The target is an archaeal transcriptional regulator of the AsnC family, possibly just one domain of it. Its site is a largely hydrophobic β-sheet face with an exposed edge strand, bordered by loops that carry charged residues.

Target sequence: MAKISAFLLIQTEVGSERNVYGRLSQIEEVDFLYELFGEWDIIAKVDVESVEALDGFISDNVRTINGVKLTSTVIISR

Starting design, an 84-residue minibinder: SLRALSRLAAELARRIKRAVKRGETEVEIVIDVDDPGADIEVLALAAIIAIIIMKRLGVRRLRVTLRKGDETVEGKYDKDEERQ

Predicted starting complex, target first:
Amino acid sequence: MAKISAFLLIQTEVGSERNVYGRLSQIEEVDFLYELFGEWDIIAKVDVESVEALDGFISDNVRTINGVKLTSTVIISR
Amino acid sequence: SLRALSRLAAELARRIKRAVKRGETEVEIVIDVDDPGADIEVLALAAIIAIIIMKRLGVRRLRVTLRKGDETVEGKYDKDEERQ
Repeated sequence: MAKISAFLLIQTEVGSERNVYGRLSQIEEVDFLYELFGEWDIIAKVDVESVEALDGFISDNVRTINGVKLTSTVIISR
Repeated sequence: SLRALSRLAAELARRIKRAVKRGETEVEIVIDVDDPGADIEVLALAAIIAIIIMKRLGVRRLRVTLRKGDETVEGKYDKDEERQ
């Protein structure tokens, strides 16, 4: 049962938007995913067990996707 | 509500812009939100908007904490974590 929800704002390398979106859409922890226009290319909502798990998830599963340049996080806590 | 989102986002924008005008590159904002129209989704969206605004304004590090009752939204941005 997930205890932490977060929004990830993701900037991609030029031309990598579809690859990054496609890869993210296959990840179980990703609740929903939208493309943006402007400074950020993608927003994803993820559900994970803890803040520590969120950090590991980002480093291991998101930043490793070819074409991800920068991530920023909004964490929701109860 | 959209009105609550607009008010909260505008307040965040004002605080970020004032900090940038003062020459600050690391910005921390804490707001205790009492607007009844500002549910957790509004808080999250406002924090997302704040990250968009501060990145455009060239702030290097941002921490935004929005609290209402038992609920907290924390937005974080750190340009020094940019890959490549």

All structures and binding outcomes here come from computation, not from experiment.

At the start, the binder's second helix lies across target Phe7, Leu9, Trp40, Ile43, Val74 and Ile76. Its third strand pairs with the target's edge strand from Ser72 to Ser77, and its tail reaches target Arg63, Lys69 and Leu70. Each variant is made from the best design so far, the incumbent, and compared with it.

## Variant 1: position 70

Binder aspartate 70, a loop residue that only grazes target Ser77 and Arg78, changes to glycine. Predicted binding is essentially unchanged, and the starting design remains the incumbent. Gly70 has no persistent contact with the target, while binder Arg56 now rests against target Glu39. The aspartate probably contributes little.

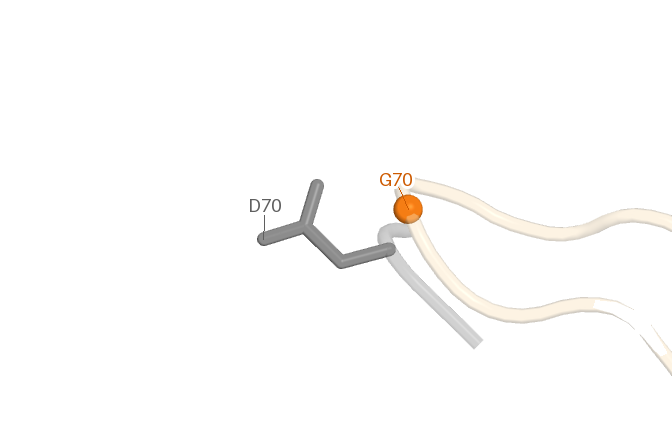
Aspartate 70 to glycine, with the old side chain gray and the new residue orange; target residues, blue in other close-ups, are too distant to appear. In every panel, a dashed line is a polar contact in that particular model; the text counts only contacts that most of the models share.

## Variant 2: position 77

The substitution is tyrosine 77 to glutamate, in the binder's third strand, where the ring lies against target Trp40, Leu70 and Ser72. This is predicted to impair binding and is set aside. The variant has no reliable modelled placement, but a charged carboxylate is plausibly a poor replacement for a ring on this mostly nonpolar patch.

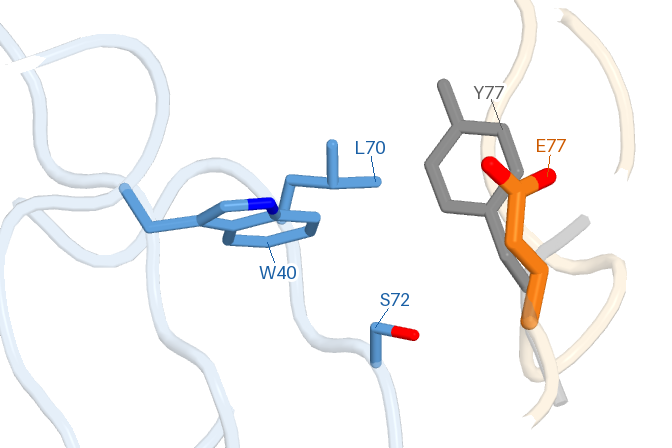
Tyrosine 77 to glutamate, with target Trp40, Leu70 and Ser72.

## Variant 3: position 44

In the binder's second helix, alanine 44 changes to aspartate. The alanine's methyl group sits against target Phe7 and Ile76. A severe impairment of binding is predicted, so the alanine stays. The complex cannot be modelled with confidence; aspartate would likely force both extra bulk and an unpaired charge into a close hydrophobic contact.

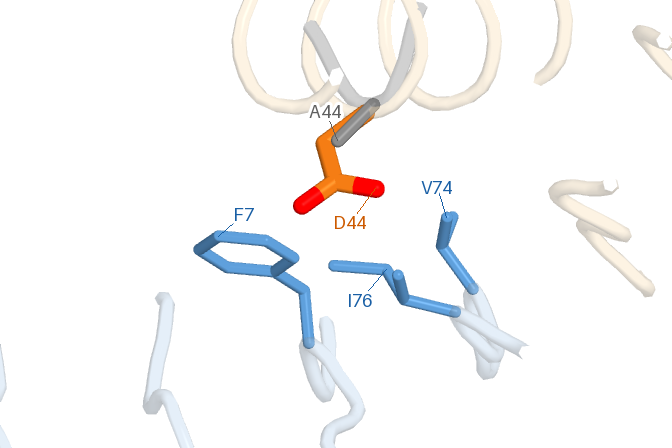
Alanine 44 to aspartate, overlaid on the incumbent's pose, with target Phe7, Val74 and Ile76.

## Variant 4: position 55

Further along that helix, lysine 55 changes to leucine. The lysine forms a salt bridge with target Glu39 and leans on target Trp40. The substitution is predicted to impair binding greatly and is dropped. No trustworthy arrangement emerges for the variant. Lysine may fit because it offers both a hydrocarbon stem for the ring and a positive tip for the acid, whereas leucine supplies only hydrocarbon.

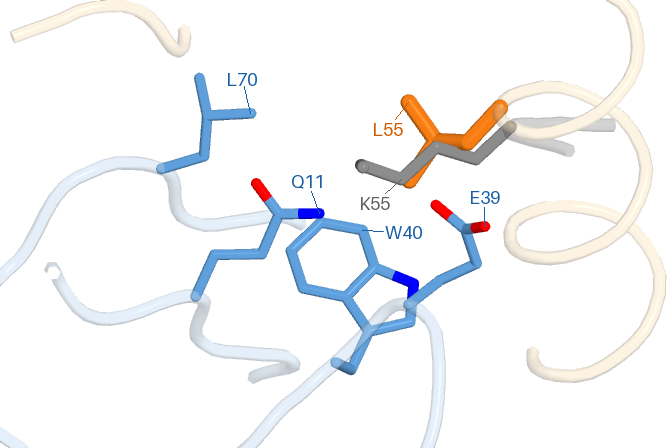
Lysine 55 to leucine, with target Gln11, Glu39, Trp40 and Leu70.

## Variant 5: position 71

Glutamate 71 to aspartate shortens a side chain in the binder's third strand that makes a salt bridge with target Arg78. Binding is predicted to improve, and this variant becomes the incumbent. Asp71 only brushes target Ser77 and Arg78, while binder Arg56 gains contact with target Glu39. These contacts do not explain the gain: a salt bridge is lost, and the same Arg56 contact brought no benefit in variant 1.

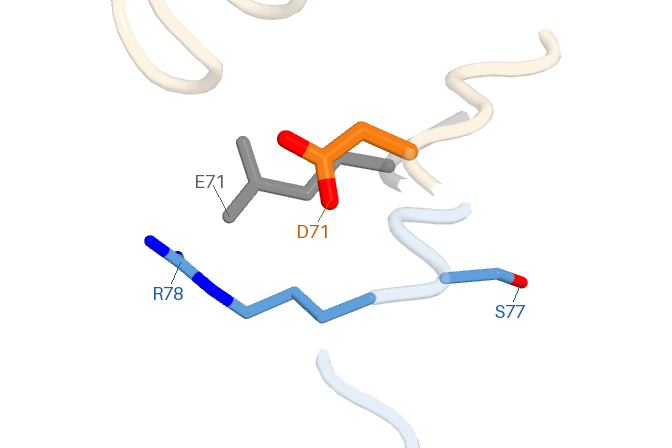
Glutamate 71 to aspartate, with target Ser77 and Arg78.

## Variant 6: positions 43 and 74

This variant combines leucine 43 to methionine in the binder's second helix with glutamate 74 to isoleucine in its third strand. Leu43 has no lasting target contact, and Glu74 hydrogen-bonds to target Ile75, backbone to backbone. Together the substitutions are predicted to improve binding, and both are carried forward.

Met43 likewise stays clear of the target, and Ile74 keeps the backbone bond. Isoleucine favors strand geometry and may be a better neighbor for nonpolar target Ile75, though this variant cannot apportion the credit.

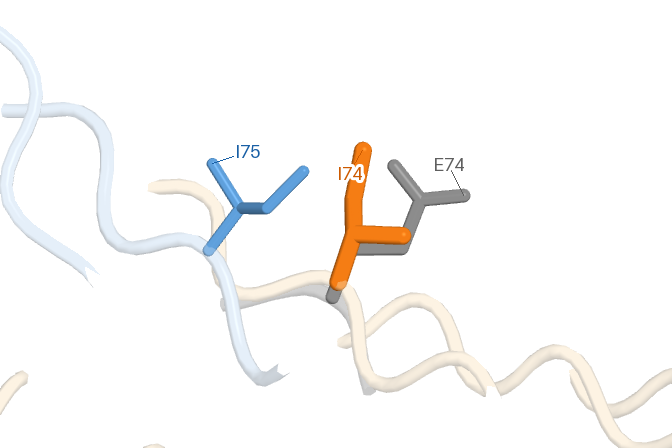
Glutamate 74 to isoleucine, with target Ile75.

## Variant 7: positions 82 and 83

In the binder's tail, glutamate 82 changes to isoleucine and arginine 83 to histidine. Glu82 lies against target Lys69 in a salt bridge. Arg83 also touches Lys69, pairs with its backbone and hydrogen-bonds to the backbone of target Arg63. The combination is predicted to impair binding sharply, and neither substitution is kept.

Ile82 contacts target Lys69 and Leu70 but cannot form the salt bridge. His83 retains the backbone pairing and touches Arg63 without hydrogen-bonding to it. Either lost polar interaction, or both, could be responsible.

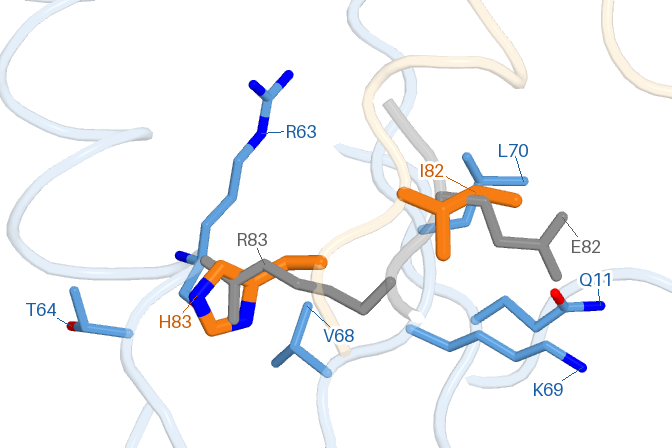
Glutamate 82 to isoleucine and arginine 83 to histidine, with target residues including Arg63, Lys69 and Leu70.

## Variant 8: positions 56 and 83

Arginine 56 to lysine, in the binder's second helix, accompanies arginine 83 to tryptophan. Arg56 rests on target Glu39, and Arg83 engages target Arg63 and Lys69. The prediction is greatly impaired binding, so the incumbent stands. Lys56 preserves the Glu39 contact, whereas Trp83 has no stable hold on the target. Losing the tail's hydrogen bonds seems the likelier cause, although neither substitution is tested alone.

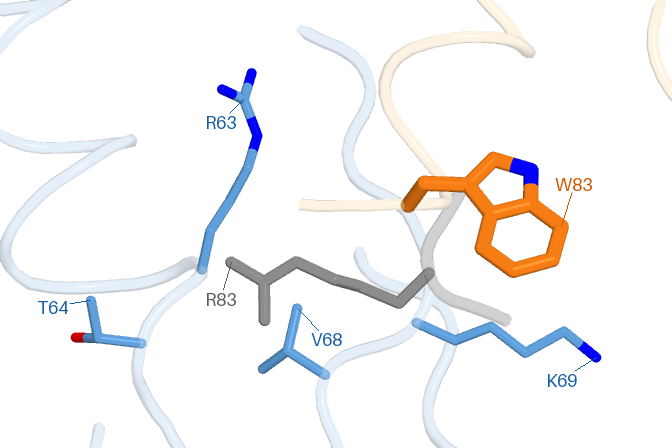
Arginine 83 to tryptophan, with target Arg63, Thr64, Val68 and Lys69.

## Variant 9: position 81

Binder glutamate 81, a tail residue lying against target Arg63 in a salt bridge, changes to phenylalanine. This is predicted to impair binding and is not retained. The ring still touches Arg63, which suggests that contact alone cannot replace a complementary charge.

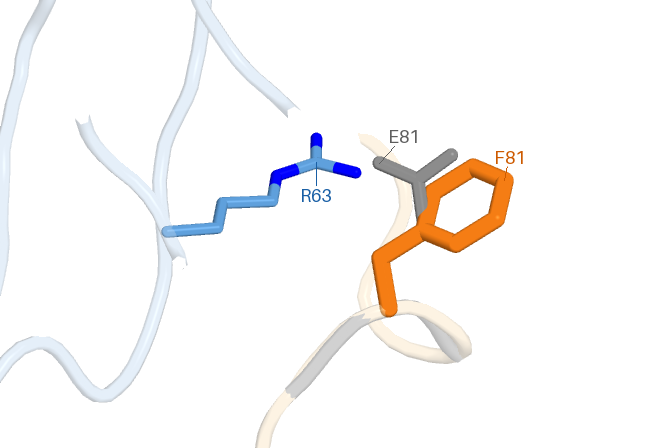
Glutamate 81 to phenylalanine, with target Arg63.

## Variant 10: position 77

Tyrosine 77 to isoleucine replaces the binder ring that covers target Trp40, Leu70 and Ser72. Impaired binding is predicted, and the tyrosine stays.

Ile77 reaches only Trp40. Binder Ile51 gains contact with target Ser72, and binder Asp78 hydrogen-bonds to target Thr71. Meanwhile binder Lys55 loses its salt bridge to target Glu39, binder Lys76 its hydrogen bond to target Ser72, and binder Glu81 its packing against target Arg63. A smaller, branched side chain apparently cannot span the patch, and the interface shifts around it.

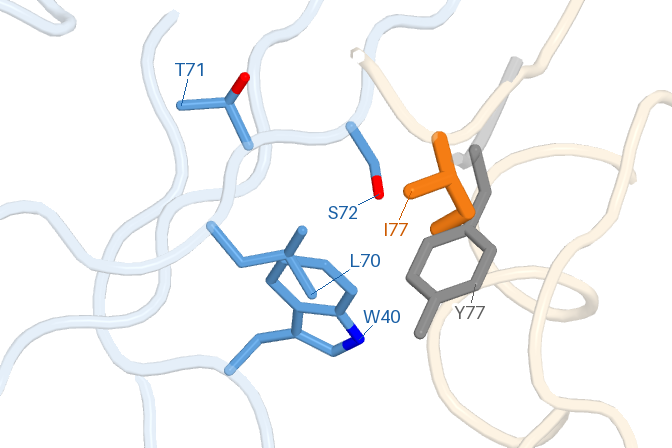
Tyrosine 77 to isoleucine, with target Trp40, Leu70, Thr71 and Ser72.

## Variant 11: position 48

Isoleucine 48 to valine trims a residue of the binder's second helix that nestles among target Phe7, Leu9, Ile43 and Val74. The substitution is predicted to improve binding, giving a new incumbent. Val48 touches the same residues, so the contacts alone offer no explanation. Perhaps the smaller side chain lets the helix settle more comfortably on the sheet.

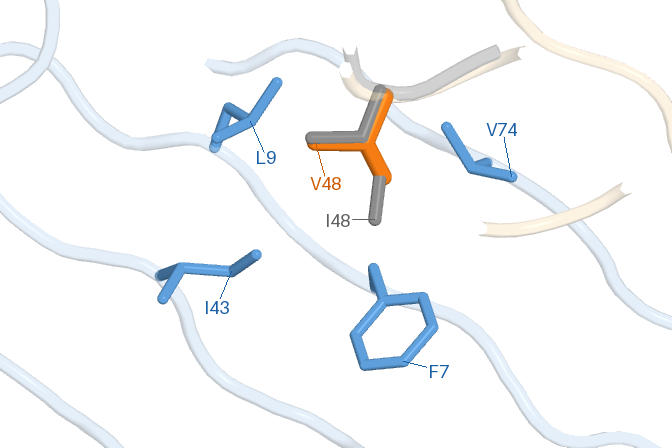
Isoleucine 48 to valine, with target Phe7, Leu9, Ile43 and Val74.

## Variant 12: positions 10 and 77

Here alanine 10 changes to glycine and tyrosine 77 to phenylalanine. Ala10, in the binder's first helix, makes no regular target contact, while Tyr77 lies on target Trp40, Leu70 and Ser72. The pair is predicted to impair binding and is discarded.

Gly10 remains off the interface, and Phe77 keeps the tyrosine's partners. Binder Ile51 now meets target Ser72, and binder Lys76 touches target Thr73 and forms a salt bridge with target Asp55. However, target Lys69 loses its packing and salt bridge with binder Glu82 and its backbone bond with binder Arg83. The loosened tail may account for the result, but the missing hydroxyl cannot be separated from glycine's tendency to destabilize helices.

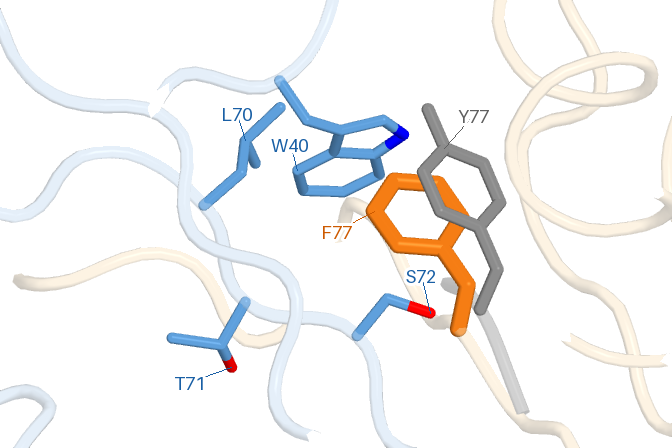
Tyrosine 77 to phenylalanine, with target Trp40, Leu70, Thr71 and Ser72.

## Variant 13: position 83

Binder arginine 83, which touches target Lys69 and hydrogen-bonds to the target backbone there and at Arg63, changes to asparagine. With binding predicted to be impaired, the incumbent holds. Asn83 keeps these interactions and adds a hydrogen bond to the backbone of target Val68, so the contacts leave the loss unexplained. Arginine's length or charge may matter.

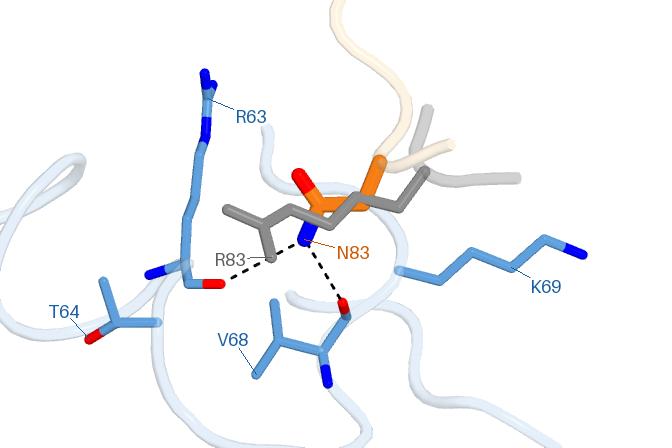
Arginine 83 to asparagine, with target Arg63, Thr64, Val68 and Lys69.

## Variant 14: position 74

Isoleucine 74 to threonine alters the binder strand residue whose backbone pairs with target Ile75. It is predicted to impair binding severely and is not adopted. The backbone bond survives, pointing to the side chain as the cause. Both residues are β-branched and suit strands, so isoleucine's larger nonpolar surface is probably what counts, which also fits variant 6.

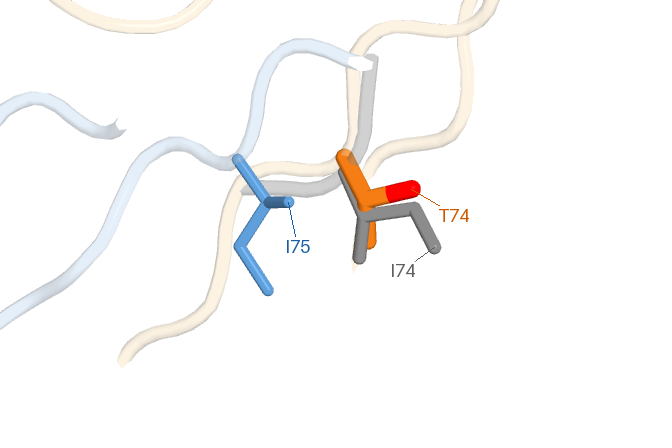
Isoleucine 74 to threonine, with target Ile75.

## Variant 15: position 81

Binder glutamate 81 changes to glutamine. In this incumbent the glutamate rests against target Arg63 without a salt bridge. The computed outcome is impaired binding, and glutamate is retained. Gln81 keeps the contact and even hydrogen-bonds to Arg63. Taken with the phenylalanine variant, this suggests that negative charge is useful near the arginine even without a close ion pair.

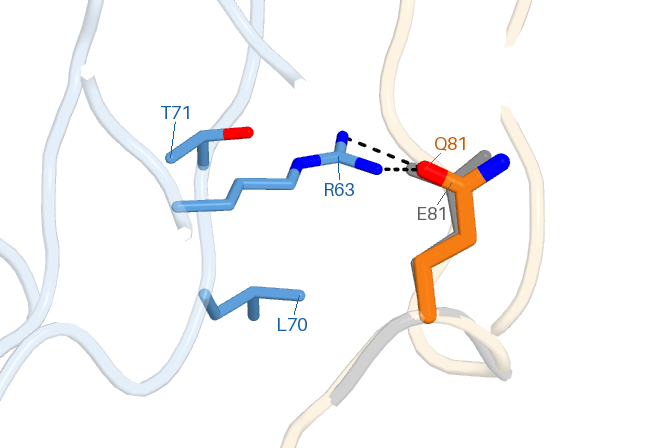
Glutamate 81 to glutamine, with target Arg63, Leu70 and Thr71.

## Variant 16: positions 51 and 74

Isoleucine 51 to leucine, in the binder's second helix, comes with isoleucine 74 to threonine. Ile51 contacts target Leu9 and Trp40, and Ile74 pairs with the backbone of target Ile75. Together they are predicted to impair binding, and neither substitution is carried forward.

Leu51 touches target Leu9, Ser72 and Val74, and its backbone hydrogen-bonds to target Trp40. Thr74 keeps the strand pairing. Binder Lys55 gains hydrogen bonds to target Gln11 and the Glu39 backbone, while binder Lys76 loses its bond to target Ser72. The setback is smaller than with Thr74 alone, so leucine may partly compensate, but its effect alongside Ile74 is untested.

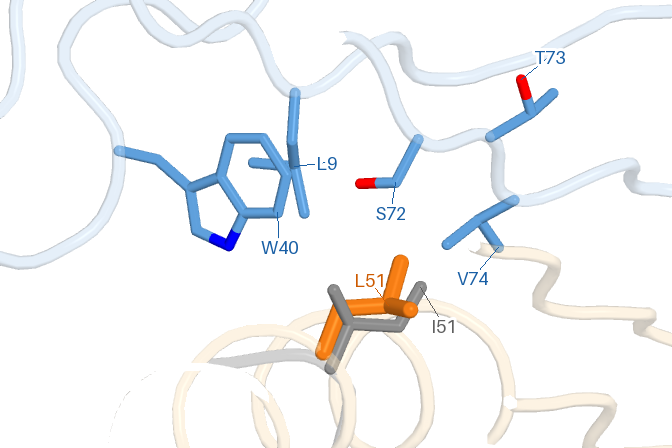
Isoleucine 51 to leucine, with target Leu9, Trp40, Ser72, Thr73 and Val74.

## The resulting design

The best design overall is variant 11, which carries leucine 43 to methionine, isoleucine 48 to valine, glutamate 71 to aspartate and glutamate 74 to isoleucine. Together these are predicted to improve binding greatly over the start, and the interface is modelled with confidence.

Final sequence: SLRALSRLAAELARRIKRAVKRGETEVEIVIDVDDPGADIEVMALAAVIAIIIMKRLGVRRLRVTLRKGDDTVIGKYDKDEERQ

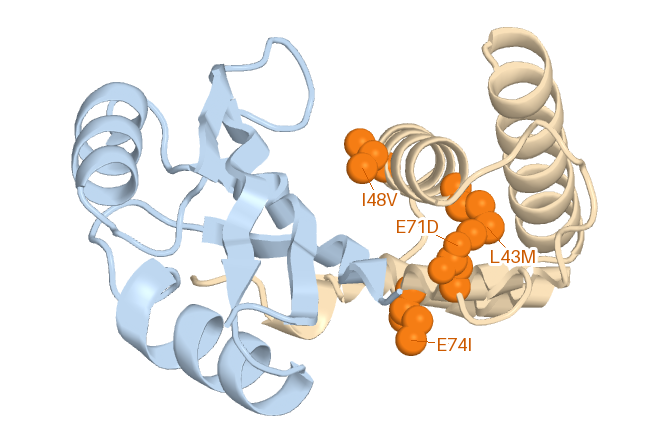
The final complex, with the target pale blue, the binder pale orange and the side chains that differ from the start as orange spheres.

## What the target wants

The predictions favor a helix that presents compact, nonpolar side chains to the target's sheet. Binder Ala44 and Val48 sit at the center, flanked by Ile40, Ala47 and Ile51, and Lys55 supplies a long, positive side chain beside target Glu39 and Trp40.

They also favor a binder strand paired with the target's edge through positions 72, 74 and 76, with hydrophobic isoleucine at 74, aspartate over glutamate at 71, and tyrosine at 77 spanning target Trp40, Leu70 and Ser72. In the binder's tail, the preferred arrangement is an acid at 81 near target Arg63, arginine at 83 bonding to the target backbone and, less certainly, an acid at 82 facing target Lys69.

By these predictions, a binder should avoid negative charge at 44 or 77, loss of the ring at 77, leucine at 55, threonine at 74, a neutral residue at 81 and replacement of Arg83, even when the replacement adds a hydrogen bond.